Researcher: How can a nanobody cover the nonpolar side chains on a helical surface while satisfying the polar and charged groups around them? The target is a thermonuclease family protein.

Target: GETVPATAVPPPAPPAPIPSNAGPEVRGVPEVVDTGTLTIRGRTVRLLGVVGEGGALARQLARYLRRREVVCSGDTEMRCRLDGDDLAALIVTAGGARATEDAPPDLVEAEDQARAERAGLWQRER

Starting nanobody: EVQLVESGGGLVQAGGSLRLSCVASGIFNFLSVLAWYRQPPGNERDWVATIRGGITNYADSVKGRFTVSRDNAKNTLYLQMNSLEPEDTATYYCWDRLDDIWGQGTLVTVSS

Structure prediction before any mutation:
């Protein structure tokens, strides 16, 4: 046949850990634009399901994240992790941002918790 | 640079109640974990309660009797202590995890 014998056996491909639903990964120490928007190495990263807040809350988040690396994945909007913890959930649970109308269930629950405990944004509601 | 000052300690009979306050000289970060610890006489400092963003956790020994809360407008962390027992006797400290800052403590003595 036309098959040419291989002069070298290709090495077996290592199993690649492919994150499901992941787009390109973005990793780095973020700059905070607001509590739902970061800049990582010059790239804008919007947190999936989060309505960001500026002002004092953004400055407090920036201080919390100072010199700390986050790992983000996704497409138009991303999920980010800080030391393995979901960053959006941390922020929303602490009352630092609102969940969007179509947010994933974990963020809706985080916002409900923050409202019930009058955390952050919710301490002055009404 | 943030300073924490506890107050509200004192002598109380068993079964009584007491409310401790911890006032900060600056604004608490909304992401900061704030906590109460206590140091019984001659013993190590033990964790009592933690609050972050309205979520609270308690040591088993105080669940149902103690309530931690926070008033960000007043930069104040509270510990409401009910149904006090002699083993609750300790110096109580507040702690801001983000800045790793402790207050100087307030003594609670529970007499039988």
């Amino acid at each position: 046949g036309e098959t040419v014998p291989a002069t070298a056996v290709p090495p077996p491909a290592p199993p690649a850990p492919i994150p499901s639903n992941a787009g390109p990964e973005v990793r780095g120490v973020p700059e905070v634009v607001d509590t739902g928007t970061l800049t990582i190495r010059g790239r804008t990263v919007r947190l999936l399901g989060v309505v960001g807040e500026g002002g004092a809350l953004a400055r407090q988040l920036a201080r919390y994240l100072r010199r700390r690396e986050v790992v983000c994945s996704g497409d138009t909007e991303m999920r980010c992790r800080l030391d393995g913890d979901d960053l959006a959930a941390l922020i929303v649970t602490a009352g630092g941002a609102r969940a969007t109308e179509d947010a994933p269930p974990d963020l809706v629950e985080a916002e409900d918790q923050a409202r019930a405990e009058r955390a952050g944004l919710w301490q002055r509601e009404r | 640079e943030v300073q924490l000052v506890e107050s509200g300690g004192g002598l109380v009979q068993a079964g009584g109640s007491l409310r401790l306050s911890c006032v900060a000289s600056g604004i608490f970060n909304f992401l900061s974990v704030l906590a109460w610890y206590r140091q019984p006489p001659g013993n190590e400092r033990d964790w009592v309660a933690t609050i972050r963003g309205g979520i609270t956790n308690y040591a088993d020994s105080v669940k149902g009797r103690f309530t931690v809360s926070r008033d960000n407008a007043k930069n104040t962390l509270y510990l409401q202590m009910n149904s006090l027992e002699p083993e609750d006797t300790a110096t109580y400290y507040c702690w801001d995890r983000l800045d790793d800052i402790w207050g100087q403590g307030t003594l609670v003595t529970v007499s039988s």

Modeller: Every structure and outcome here is computed, and none is confirmed by experiment. Numbering runs sequentially along each chain, without an antibody scheme. Mutated residues are always the binder's, and the residues they touch are the target's. The reference is the best design so far.

Researcher: Take tryptophan in place of CDR1's Leu31, which rests against Leu61 and Tyr64, and isoleucine in place of CDR2's Gly53, which grazes Thr93, Ala94 and Ala119.

Modeller: The mutant underperforms in silico. No reliable pose emerges, perhaps because of the added bulk.

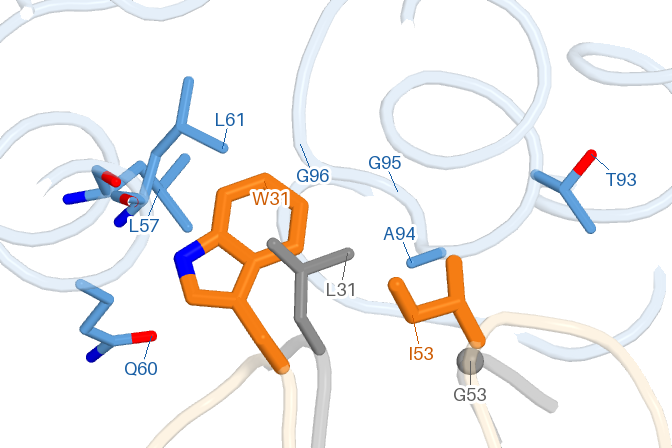
Trp31 and Ile53 overlaid on the reference pose near Leu61 and Ala94, with old side chains gray, new ones orange and target residues blue. Each close-up shows one of several predicted models, with close polar atoms joined by dashes; the text counts only contacts that most of the models share.

Researcher: What about isoleucine in place of Phe30, phenylalanine in place of Arg52 and lysine in place of Arg97? Phe30 covers Leu57, Gln60, Leu61, Ala94 and Gly96, Arg52 meets Leu90, and Arg97 lacks steady contacts.

Modeller: This far outperforms in silico and becomes the reference. The pose shifts: Ile30 keeps Leu57 and Gln60, while Phe52 covers Leu90, Thr93 and Ala94. A ring probably suits that largely nonpolar patch better than a charge, though no mutation is isolated.

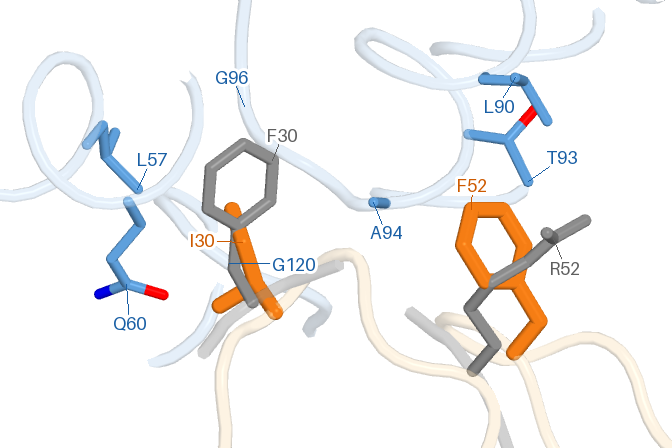
Ile30 and Phe52 with Leu57, Gln60, Leu90 and Ala94.

Researcher: Consider isoleucine in place of Asn29, aspartate in place of Gly54 and serine in place of CDR3's Asp99. Asn29 hydrogen-bonds to Gln60's backbone, Gly54 brushes Glu117, and Asp99 salt-bridges Arg63.

Modeller: They are predicted to be very harmful. The pose is uncertain, plausibly because two polar anchors are removed.

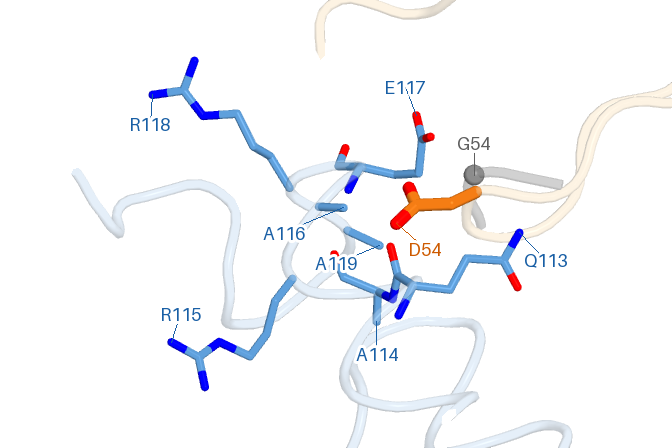
Asp54 on the reference pose near Glu117.

Researcher: And histidine in place of Leu31, asparagine in place of Gly54 and tyrosine in place of noncontacting Trp95? Leu31 now also touches Ala94.

Modeller: That underperforms badly in silico. In a different pose, His31 retains only Ala94, suggesting that a polar ring fits leucine's site poorly.

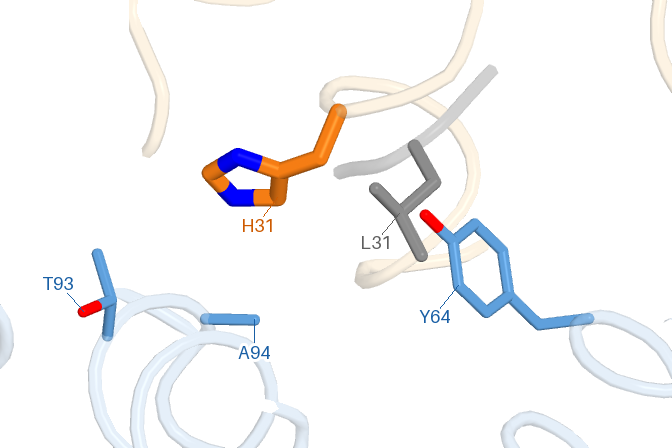
His31 near Tyr64 and Ala94, with the reference overlaid.

Researcher: Take threonine in place of Ile30, which touches Leu57 and Gln60, and leucine in place of Gly53, beside Thr93.

Modeller: The pair is predicted to be very harmful. No dependable pose results; reduced nonpolar surface at 30 or crowding at 53 could be responsible.

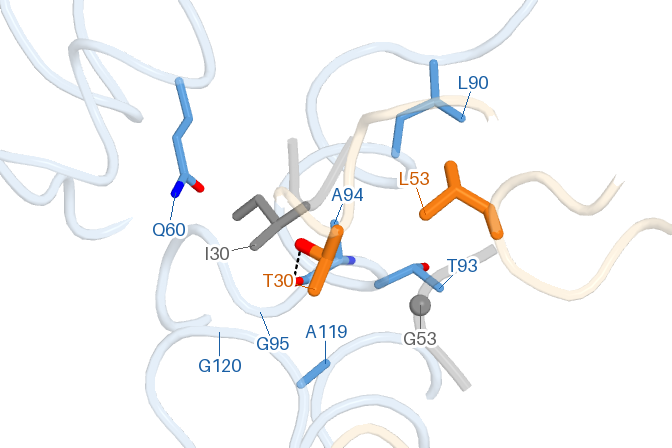
Thr30 and Leu53 with Gln60, Thr93 and Ala94.

Researcher: What of glutamate in place of Asp99, Arg63's partner, and asparagine in place of noncontacting Asp100?

Modeller: It underperforms heavily in silico, without a credible pose. Glutamate keeps the charge, so its length or the lost neighboring charge may matter.

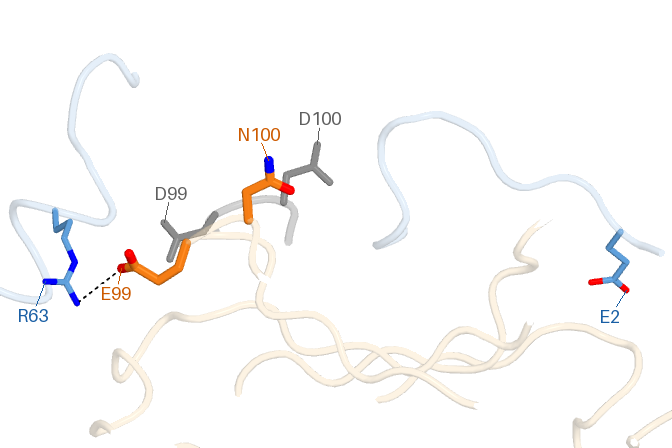
Glu99 and Asn100 with target Glu2 and Arg63.

Researcher: Suppose we have glutamine in place of Phe52 and methionine in place of Gly53, both by Thr93 and Ala94.

Modeller: That is predicted to be very harmful. Met53 takes over phenylalanine's patch, Gln52 merely skims Tyr64, and binder Ile55 loses its contacts. A flexible chain may substitute poorly for the ring.

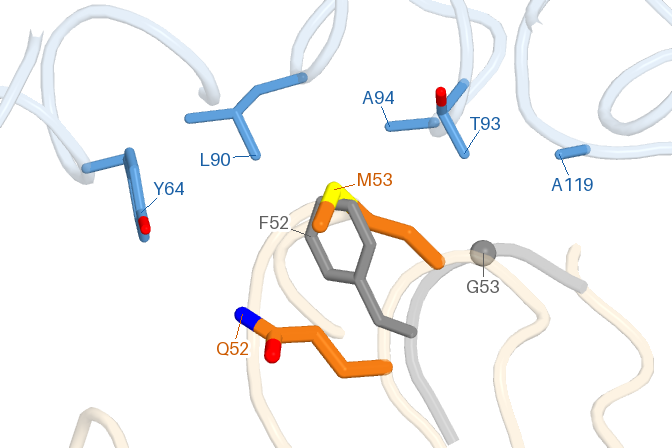
Gln52 and Met53 with Tyr64, Leu90 and Thr93.

Researcher: How about valine in place of Phe52, methionine in place of Leu98 and threonine in place of Asp100? Leu98 leans on Tyr64.

Modeller: In silico, it greatly underperforms. The binder sits differently, with Val52 disengaged and Met98 against Arg68, Leu82 and Asp83. Valine may be too short to reach Leu90.

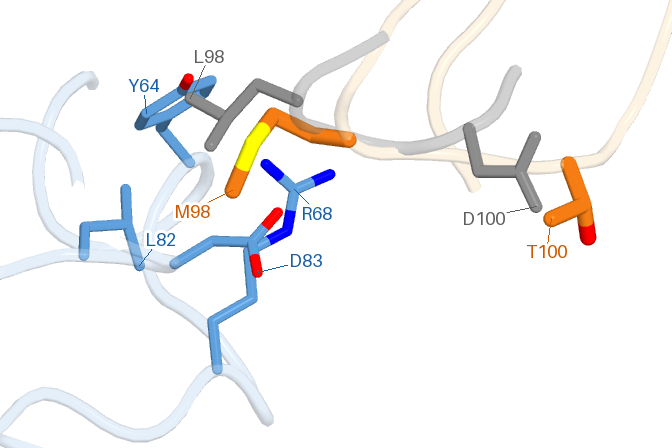
Met98 and Thr100 with Arg68, Leu82 and Asp83, with the reference overlaid.

Researcher: And isoleucine in place of Trp95, with glutamine in place of Leu98, Tyr64's neighbor?

Modeller: Together they are predicted to be very harmful. Placement becomes unreliable, possibly through lost nonpolar contact or altered support for CDR3.

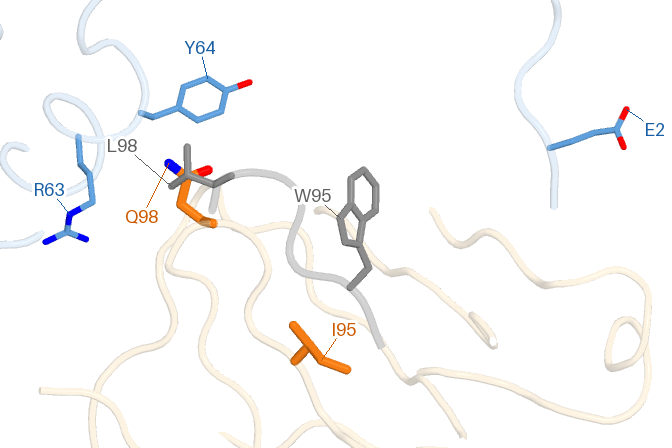
Ile95 and Gln98 with Arg63 and Tyr64.

Researcher: Consider asparagine in place of Gly54, tyrosine in place of Leu98 and glutamine in place of Asp99, by Glu117, Tyr64 and Arg63 respectively.

Modeller: This mutant underperforms severely in silico. Its pose is unresolved, and removing the salt bridge may contribute.

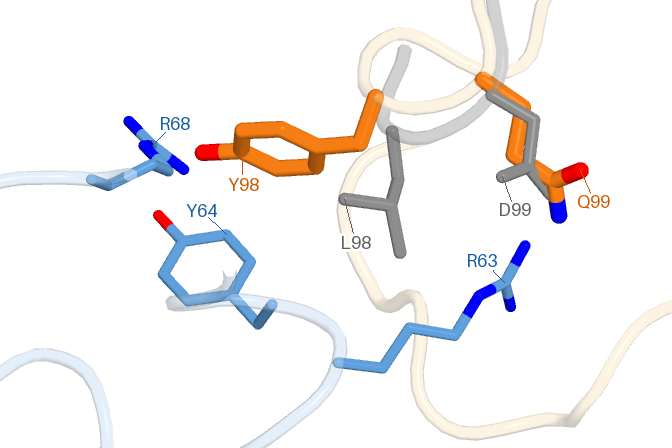
Tyr98 and Gln99 on the reference pose near Arg63 and Tyr64.

Researcher: What about isoleucine in place of Phe28, which grazes Gln60, and valine in place of Gly53, which grazes Thr93 and Ala94?

Modeller: It outperforms in silico and is the new reference. Val53 settles against Thr93 and Ala94, while Ile28 stays peripheral. The pose shifts, and the binder's framework Asn72 hydrogen-bonds to Glu117's backbone. Compact valine plausibly fills a small gap, though Ile28 may contribute.

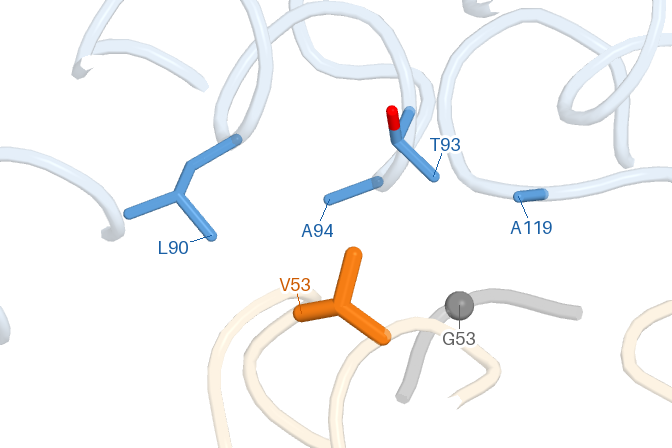
Val53 with Thr93 and Ala94.

Researcher: Take threonine in place of Val33, serine in place of Ile55 and isoleucine in place of Lys97. None currently has a steady contact.

Modeller: The set is predicted to be helpful and joins the reference. The new residues also lack steady contacts, so the interface does not explain the gain.

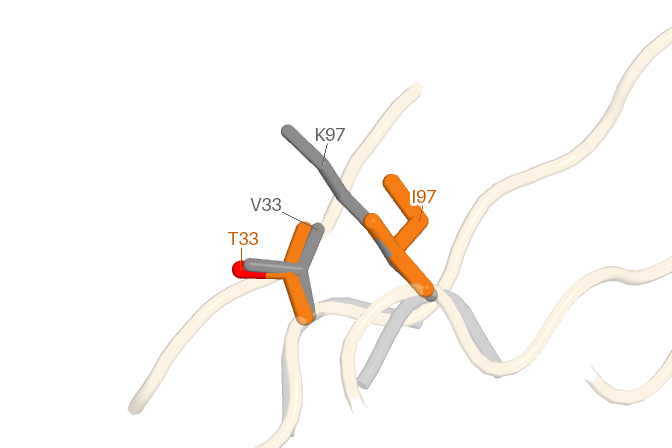
Thr33 and Ile97, with no target residue close enough to draw.

Researcher: And aspartate in place of Asn29, histidine in place of Phe52 and serine in place of Gly54? Asn29 holds Gln60, Phe52 now meets Tyr64 and Leu90, and Gly54 brushes Gln113.

Modeller: That underperforms sharply in silico. Asp29 salt-bridges Arg63 and Ser54 hydrogen-bonds to Gln113, but the bond to Gln60's backbone disappears, as does binder Leu98's bond to Arg63. The new polar pairs apparently cannot compensate.

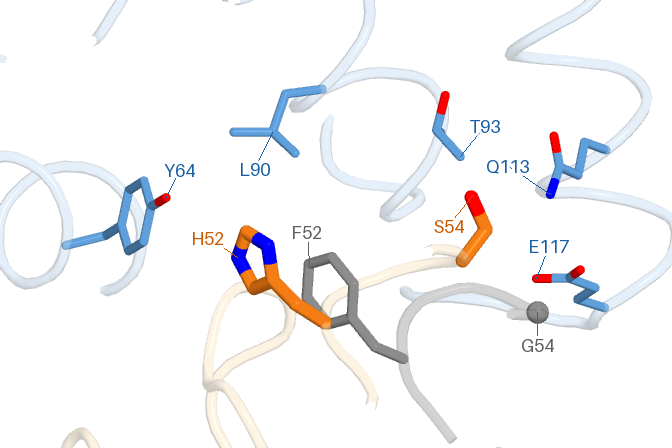
His52 and Ser54 with Tyr64, Leu90 and Gln113.

Researcher: Consider phenylalanine in place of Ile30, now on Leu57 and Ala94, glycine in place of Phe52, and aspartate in place of the binder's noncontacting Asn57.

Modeller: This is predicted to be harmful. Phe30 adds contact with Gly96, but Gly52 holds nothing, so losing the ring at 52 may outweigh that.

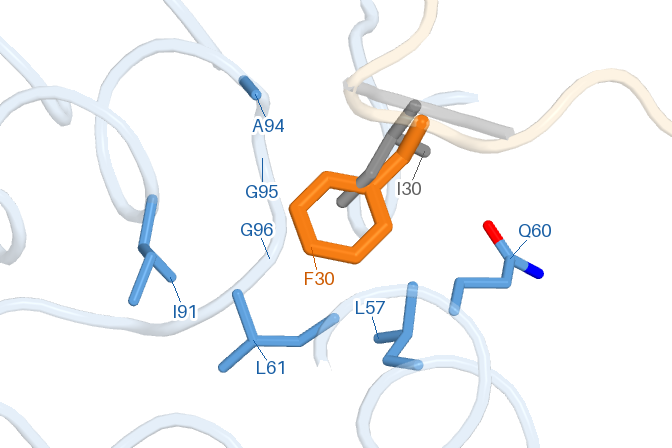
Phe30 with target Leu57, Gln60, Ala94 and Gly96.

Researcher: What of proline in place of Leu31 and isoleucine in place of Val53? Leu31 now spans Leu61, Tyr64, Leu90 and Ala94, and Val53 covers Thr93 and Ala94.

Modeller: The mutant underperforms greatly in silico and has no trustworthy pose. Proline may distort CDR1, and isoleucine may crowd valine's site.

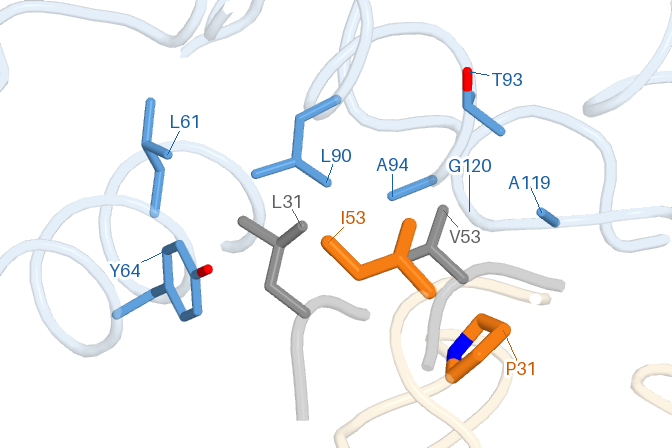
Pro31 and Ile53 on the reference pose near Tyr64 and Ala94.

Researcher: Take tyrosine in place of Leu31, lysine in place of Val53 and glycine in place of Leu98, which contacts Arg63 and Tyr64.

Modeller: They are predicted to be very harmful. Tyr31 makes broad contact in a shifted pose, but Lys53 hardly engages and Gly98 lets go. Losing two nonpolar supports is a likely cost.

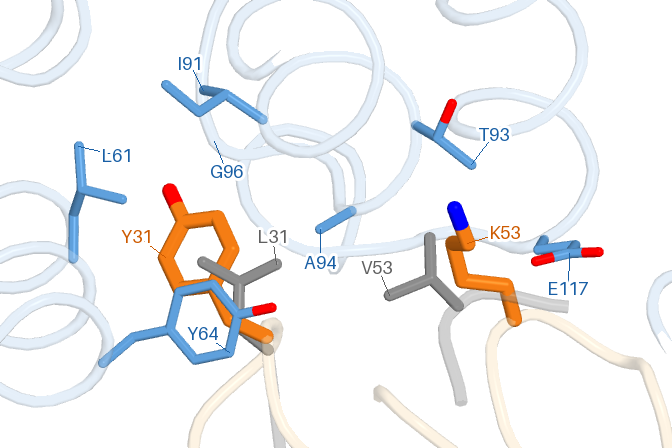
Tyr31 and Lys53 with Leu61, Tyr64 and Ala94.

Researcher: And arginine in place of Asn29 with threonine in place of Ile30? Both old residues hydrogen-bond to Gln60.

Modeller: In silico, that underperforms by a wide margin. The pose is uncertain, perhaps because a long cation and a more polar neighbor disrupt CDR1's fit.

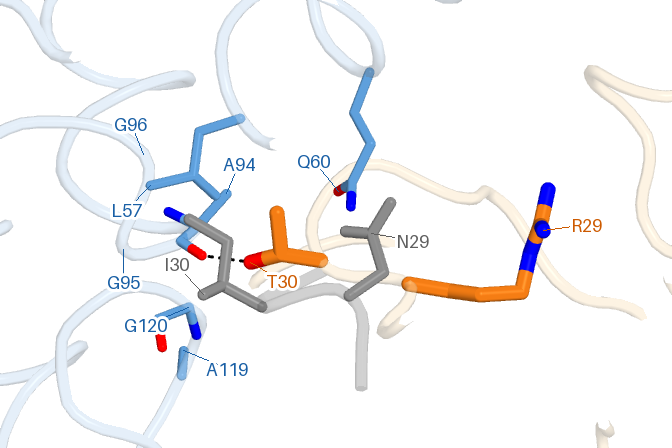
Arg29 and Thr30 with Leu57 and Gln60.

Researcher: How about methionine in place of Leu31, leucine in place of Phe52 and tyrosine in place of Leu98? All three old residues touch Tyr64.

Modeller: The combination is predicted to be very harmful. Tyr98 hydrogen-bonds to Arg68, but Met31 misses Leu61 and Ala94, and Leu52 disengages. Shape seems to matter alongside hydrophobicity.

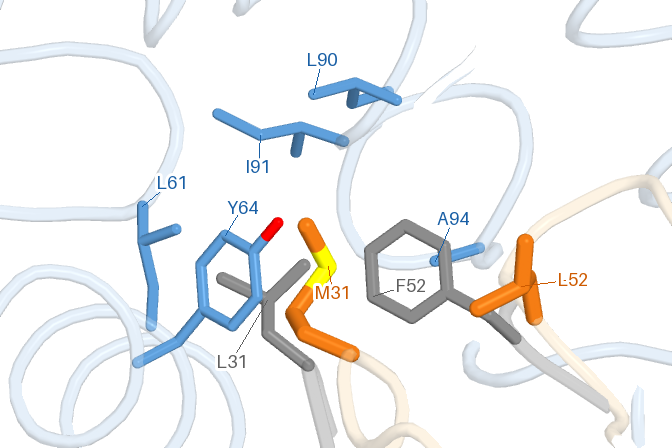
Met31 and Leu52 near Tyr64 and Leu90, with the reference overlaid.

Researcher: Consider glutamine in place of Ile28, asparagine in place of Gly54 and glutamate in place of Leu98. Ile28 and Gly54 only skim the target, while Leu98 lies against Arg63 and Tyr64.

Modeller: It underperforms heavily in silico. Asn54 hydrogen-bonds to Gln113 and Glu98 salt-bridges Arg63 and Arg66, but leaves Tyr64. Those bonds may not repay the cost of shedding water and losing leucine's packing.

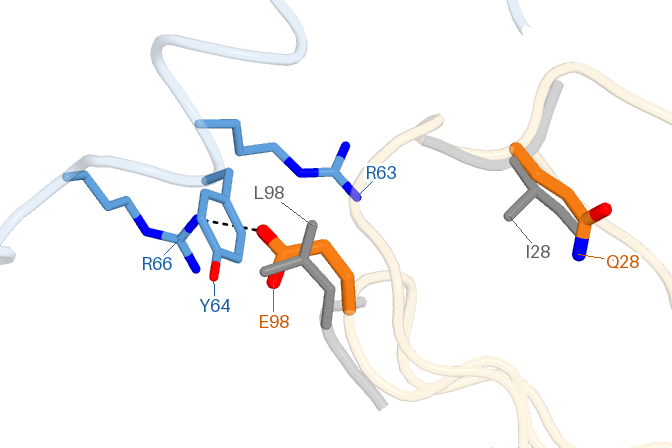
Glu98 and Gln28 with Arg63, Tyr64 and Arg66.

Researcher: Which design is best overall?

Modeller: The one carrying Ile28, Ile30, Thr33, Phe52, Val53, Ser55 and Ile97. It far outperforms the start in silico, with a confidently predicted interface.

Final nanobody: EVQLVESGGGLVQAGGSLRLSCVASGIINILSTLAWYRQPPGNERDWVATIFVGSTNYADSVKGRFTVSRDNAKNTLYLQMNSLEPEDTATYYCWDILDDIWGQGTLVTVSS

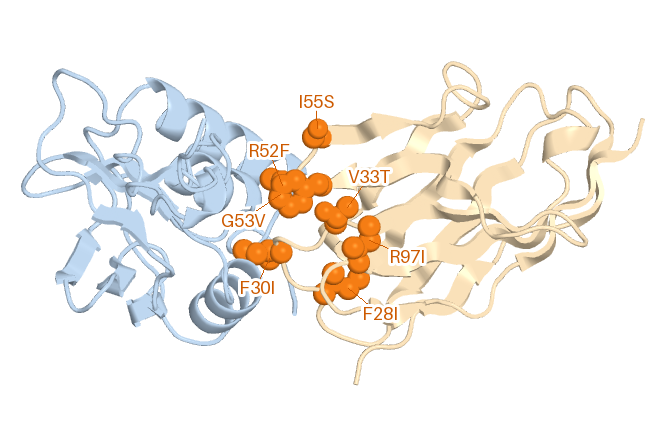
The final complex, with the target pale blue, the binder pale orange and side chains that differ from the start as orange spheres.

Researcher: What does this target want from a binder?

Modeller: The predictions favor a closely fitted nonpolar core. Binder Ile30 covers target Leu57 and Ala94, and Leu31 sits among Leu61, Tyr64, Leu90 and Ala94. Aromatic Phe52 meets Tyr64 and Leu90, compact Val53 covers Thr93 and Ala94, and Leu98 lies against Arg63 and Tyr64.

Around that core they favor short polar side chains: binder Asn29 and Asn72 bonding to the backbones of Gln60 and Glu117 respectively, and Asp99 pairing with Arg63.

They disfavor polar or charged replacements in the core, reshaping Leu31, shrinking Phe52, exceeding valine's size at 53, and trading existing anchors for new salt bridges. Because the mutations come in groups, each single-position preference remains an inference.